Designing a minibinder against CheD

The target is the probable chemoreceptor glutamine deamidase CheD from an unclassified Nitrospirota bacterium.

Target sequence: MSNSETLQEVYTGEVRSTRRATLVSNAIGSCIAVMMIDEFRQTGGIAHVMLPGSAERAQQDCPFRYAENAIEELIRQMKDLGSRQSDLVAVLAGGGNVLRRPDDTICSMNIGSVLAGLERRRVPVAASSLGGMQRRKVRLDLSTRRVFHTLGDGCEEVLWQAVL

Starting binder sequence: GKILKTKEEAGEKLVELLEKGGDIDELFEVIENSPIFLEALEAAEAVLASNPKYEKLLDAFYDRLEANAPKYDKKFEEERAAQ

Backbone model:
């Protein structure tokens, strides 16, 4: 019996990858869900990034809160599941200025850091739902190879779908 | 001079509240009475986001912000004008 009922939540500062589960991240404000999908294999993962840049020595207890560390770990996990880095694409959601700061710094820095980190590692961004002032939820469904997002109180919508 | 130092002080106070089982109403009472309203909001988001056990409370936090956006936009402008 095919079963996408195996649902795993990826919380802030966590990185998870899988071949069979549905992955979700909820309550995404200024954080960014970096969803990574293998275009050819049925593997995918989410890094729920909270902060730009890299963890310093004092912050090594929660390194995956930081964009650089989280992206590196997500790629490592995807490779452990059999992916090749050249086959990976990213789908991004988050970076919403939900606090409505007029001088939005953290959202812009998170977005910039994630984009730069992916570019350096040659992982293209296939779709994104970034910025604005609304929170998001995401769902990565590996059985259908689709990424869904919910913006604010809106309906869930397809953000990205694999061609294959 | 400023009585409250920073987002760090707000964060410590909010952690204390949450460890005692504080709810969303108590959380916003602390935030709304803070002389550093925006920094207190930032601290609250960071604290709530840092621990999975607070996920439902984080959702409620965002719900409250969205429902009261005009009120909080106004508070922010008043805080900036006082500088």
């Amino acid at each position: 019996m095919s079963n996408s009922e195996t649902l795993q939540e990826v919380y802030t500062g966590e990185v998870r990858s899988t071949r069979r589960a549905t992955l979700v991240s909820n309550a995404i404000g200024s954080c960014i869900a970096v969803m990574m999908i293998d275009e050819f294999r049925q593997t995918g993962g989410i890094a729920h990034v909270m902060l730009p840049g890299s963890a310093e020595r004092a912050q090594q207890d929660c390194p995956f809160r930081y964009a650089e560390n989280a992206i590196e770990e997500l790629i490592r996990q995807m490779k452990d599941l059999g992916s090749r880095q050249s086959d990976l694409v990213a789908v991004l959601a988050g970076g919403g200025n939900v606090l409505r700061r007029p001088d939005d710094t953290i959202c812009s820095m998170n977005i910039g850091s994630v984009l730069a980190g992916l570019e350096r590692r040659r992982v293209p961004v296939a779709a994104s739902s970034l910025g604005g002032m609304q929170r998001r939820k995401v769902r990565l469904d590996l059985s259908t190879r689709r990424v869904f997002h919910t913006l604010g109180d809106g309906c869930e919508e397809v953000l990205w779908q694999a061609v294959l | 001079g400023k009585i409250l130092k920073t987002k760090e002080e707000a964060g410590e106070k909010l952690v204390e509240l949450l460890e005692k089982g504080g709810d969303i109403d108590e959380l916003f009472e602390v935030i709304e009475n803070s002389p550093i309203f925006l920094e207190a909001l930032e601290a609250a988001e960071a604290v709530l986001a840092s621990n999975p056990k607070y996920e439902k409370l984080l959702d409620a936090f965002y719900d409250r912000l969205e429902a009261n956006a005009p009120k909080y936009d106004k508070k922010f402008e008043e805080e900036r004008a006082a500088q």

All structures and effects on binding described here come from computation, not from experiment.

How does the mutant P52F/E66R compare with the starting design? It is predicted to bind far worse. In the starting binder, the loop residue P52 rests against target Y11, while E66 in helix 4 forms a salt bridge with target R135, close to target D153. Arginine would put a positive charge beside R135, but the mutant has no reliable modelled pose, and this pair alone cannot show which change is responsible.

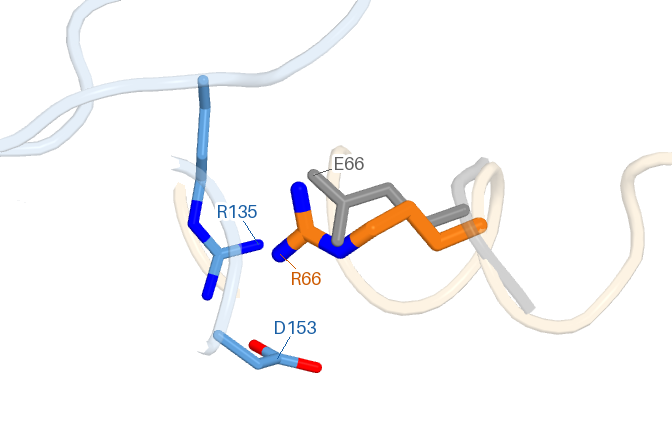
E66R, with the mutant laid onto the earlier pose, beside target R135 and D153; close-ups show the old side chain in gray, the new one in orange and target residues in blue. Dashes in these pictures mark polar contacts in a single prediction; only those that persist from model to model count as bonds in the text.

What does R80N do, near the end of binder helix 4? The ranking hardly moves. R80 only grazes target P102, and asparagine makes no lasting contact, so there seems to be little to lose. The starting design remains the running best.

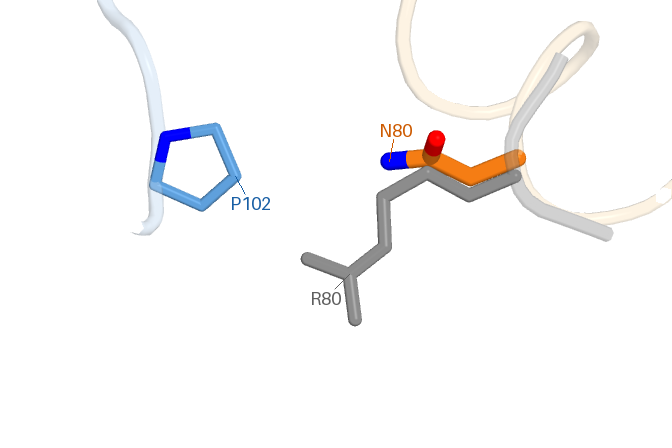
R80N and target P102.

What happens with E66K alone? This mutant ranks far lower, and its position on the target is uncertain. Lysine cannot replace the binder's salt bridge to target R135. Although it could in principle pair with nearby target D153, the result suggests that complementing R135 matters more.

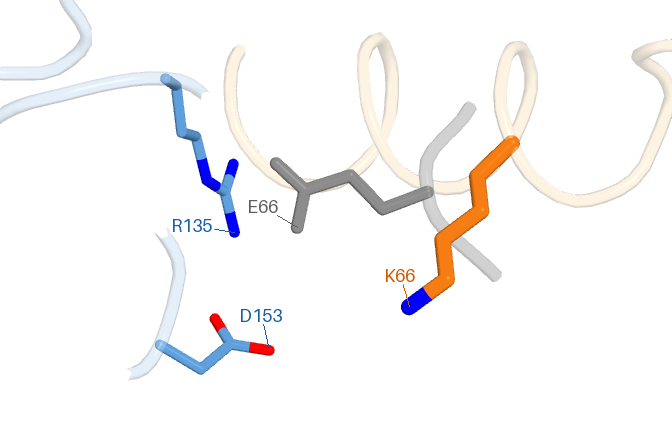
E66K with target R135 and D153.

How does L38F/F61Y fare? It is predicted to bind worse. Binder L38 in helix 3 lies against target R101, and binder F61 in helix 4 against target L99. One change adds bulk and the other adds a hydroxyl at a hydrophobic contact. Either could be unwelcome, but without a dependable pose or single mutants the cause stays open.

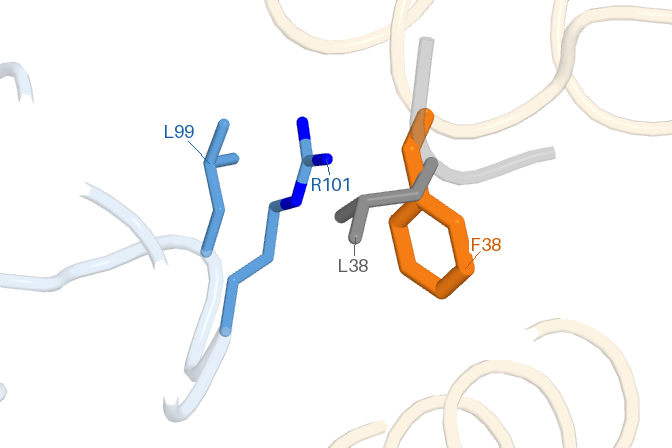
L38F with target L99 and R101.

What is the effect of A49Q in binder helix 3? The mutant ranks far higher and becomes the running best. A49 makes a backbone hydrogen bond to target T12, whereas the longer glutamine packs against target M50. Elsewhere, binder E66 gains contact with target Q134, and binder E42 loses contact with target L99. The gain may therefore reflect a small resettling of the interface as well as the added reach.

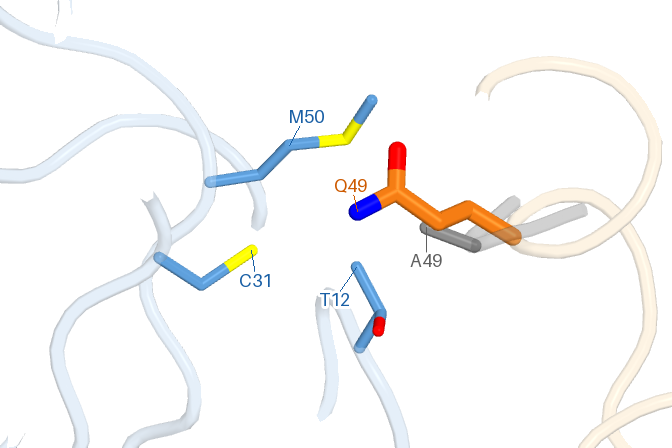
A49Q with target T12, C31 and M50.

Next, what does D63S do in helix 4? Predicted binding improves, and the change is carried forward. Binder D63 forms a salt bridge with target R135 but also sits near the negative charge of target D153. Serine gives up the bridge and hydrogen bonds to D153, while binder D59 now packs against R135 and binder E66 against target V98. Replacing a repulsion with a hydrogen bond probably outweighs the lost bridge, even though E66 now lies near D153.

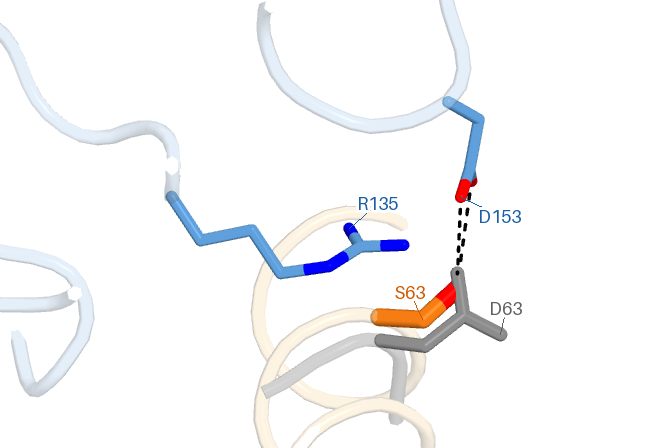
D63S with target R135 and D153.

Does D73E alter the picture? It ranks level with the running best and is not kept. Both acids at this helix 4 position lie against target R100 and form a salt bridge with it, so the extra methylene apparently makes little difference.

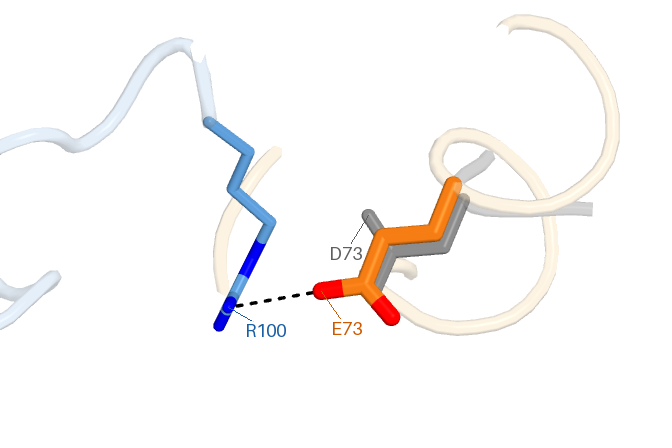
D73E and target R100.

Where does I36V/S63D land? It ranks lower. Binder loop position 36 has no stable target contact with either side chain. Aspartate at 63 regains the salt bridge to target R135, but trades the hydrogen bond to target D153 for a like-charge approach, and binder D59 no longer packs on R135. Since D63S helped on its own, its reversal is the likelier cause, though I36V is not tested separately.

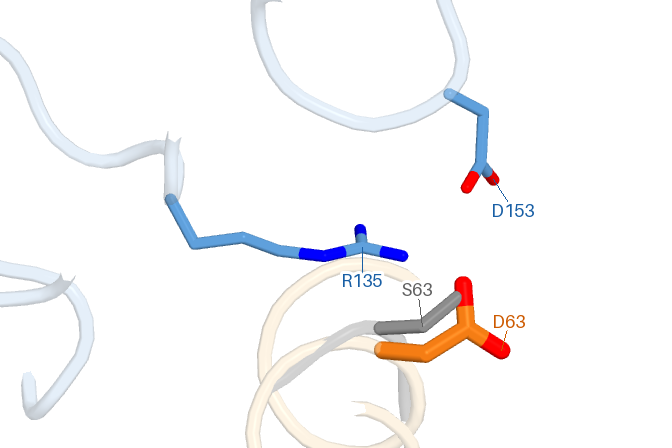
S63D with target R135 and D153.

What about R80K? Predicted binding is essentially unchanged. Lysine keeps the binder's positive charge and loses only a glancing touch with target P102.

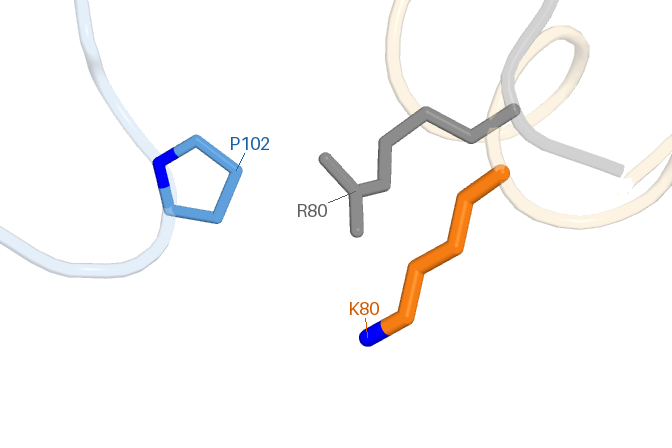
R80K and target P102.

And R80E, which reverses that charge? It too ranks about the same. Glutamate brushes target P102 much as arginine does. With neutral, positive and negative replacements all tolerated, binder position 80 appears to contribute little, and R80 stays.

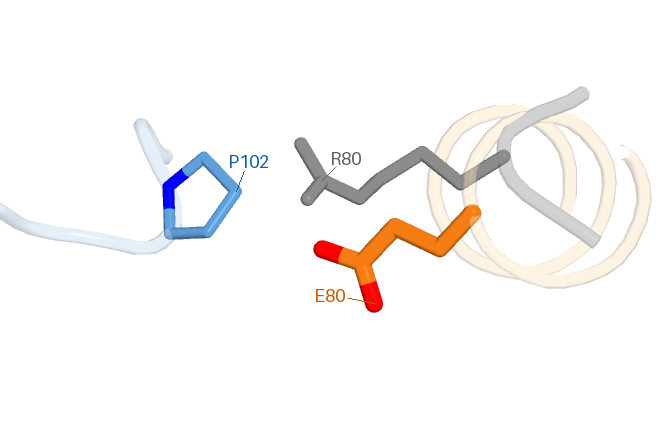
R80E and target P102.

How does E66R do by itself in the running best? It is predicted to bind far worse. Here binder E66 packs against target V98, Q134 and R135, and engages R135 through both a salt bridge and a hydrogen bond to its backbone. Arginine retains only the Q134 contact. The binder also loses the salt bridge from D59 to target K137, the hydrogen bond from S63 to target D153, and the packing of L65 on target V98. Together with E66K, this suggests that the glutamate anchors the surrounding interface.

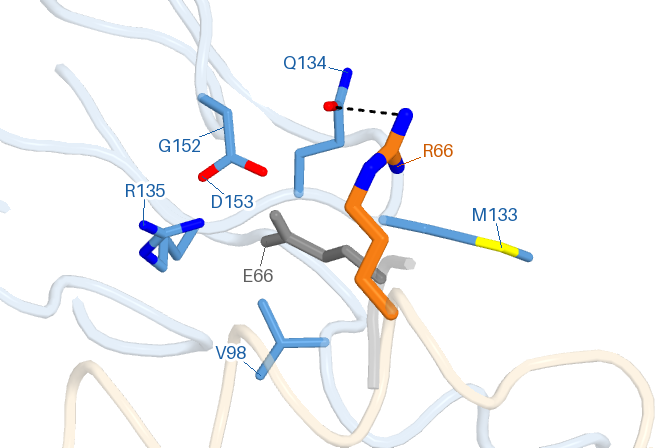
E66R with target V98, M133, Q134, R135, G152 and D153.

What follows from L65V in helix 4? The mutant ranks alongside the running best and is set aside. Binder L65 touches target V98 and L99, while the shorter valine reaches only V98. That L99 contact seems dispensable.

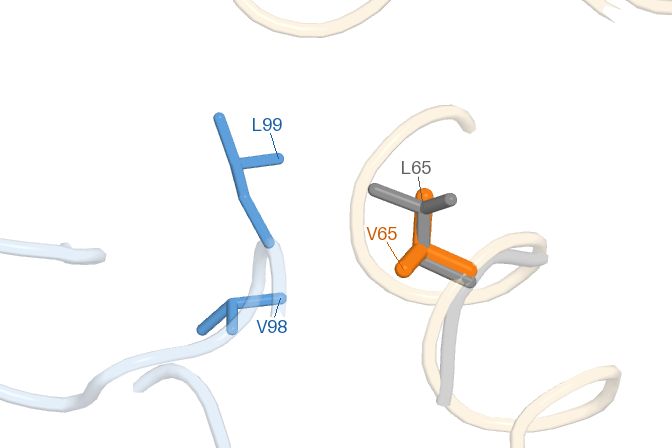
L65V with target V98 and L99.

What does F76Y bring, farther along the same helix? There is no appreciable change in predicted binding. Binder F76 has no persistent target contact in the running best. Tyrosine packs against target L99 and R100 and hydrogen bonds to the L99 backbone, yet these additions bring no evident gain, which the contacts do not explain. F76 is retained.

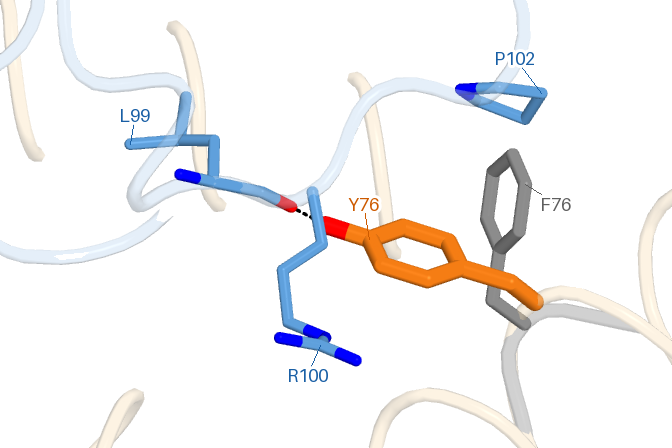
F76Y with target L99, R100 and P102.

How does L65V/F76I compare? It ranks higher and becomes the running best. Binder position 65 shifts from target V98 and L99 to target R100, and I76 packs against target R100 and P102, where phenylalanine made no steady contact. The smaller, branched side chains may let helix 4 fit this target loop better. L65V alone was neutral, which points to a role for F76I, but it may need V65 alongside it.

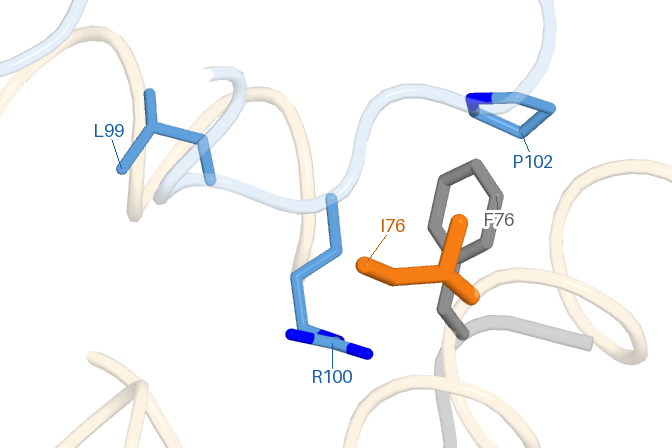
F76I with target L99, R100 and P102.

What does I76T do? Its rank is about the same, so I76 stays. Threonine keeps the binder's contact with target P102 and loses the one with target R100. This suggests that the R100 contact is not essential at this position, and that a small branched side chain serves even when partly polar.

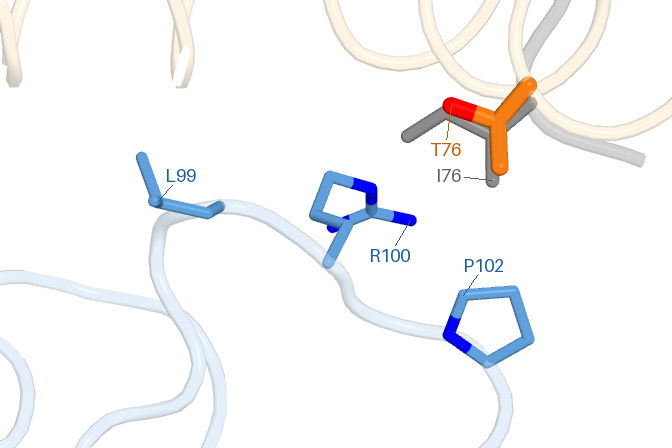
I76T with target L99, R100 and P102.

The best design overall is A49Q/D63S/L65V/F76I. It is predicted to bind far better than the starting design, and its interface is modelled with confidence.

Final binder sequence: GKILKTKEEAGEKLVELLEKGGDIDELFEVIENSPIFLEALEAAEAVLQSNPKYEKLLDAFYSRVEANAPKYDKKIEEERAAQ

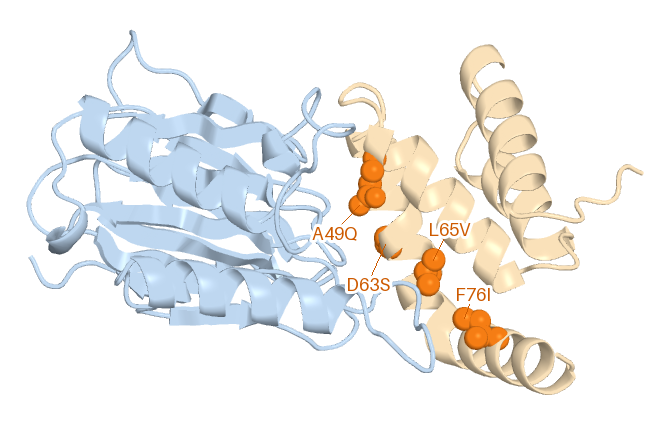
The whole final complex, with the target in pale blue, the binder in pale orange and side chains that differ from the start as orange spheres.

What, then, does this target want from a binder? The predictions favor an interface carried mainly by binder helix 4, with acids facing the target's basic residues: E66 at R135, D59 at R135 and K137, and aspartate or glutamate at 73 against R100, joined by E42 from helix 3 at R101. Binder position 63 does better with a small, neutral hydrogen-bonding side chain for target D153. Glutamine is favored over alanine at binder position 49, although its contact with target M50 does not persist in the final model.

For packing, the predictions favor valine at binder position 65 combined with isoleucine or threonine at 76, along the target loop from R100 to P102. Binder Y62 against target A27, G29, V98 and R135, L58 against target A27, and P52 and E55 against target Y11 persist from start to finish, though none is varied alone. Binder position 80 is permissive, despite a final modelled salt bridge to target D103. The predictions argue against aspartate at 63, against the L38F/F61Y pair and, most strongly, against a positive charge at 66.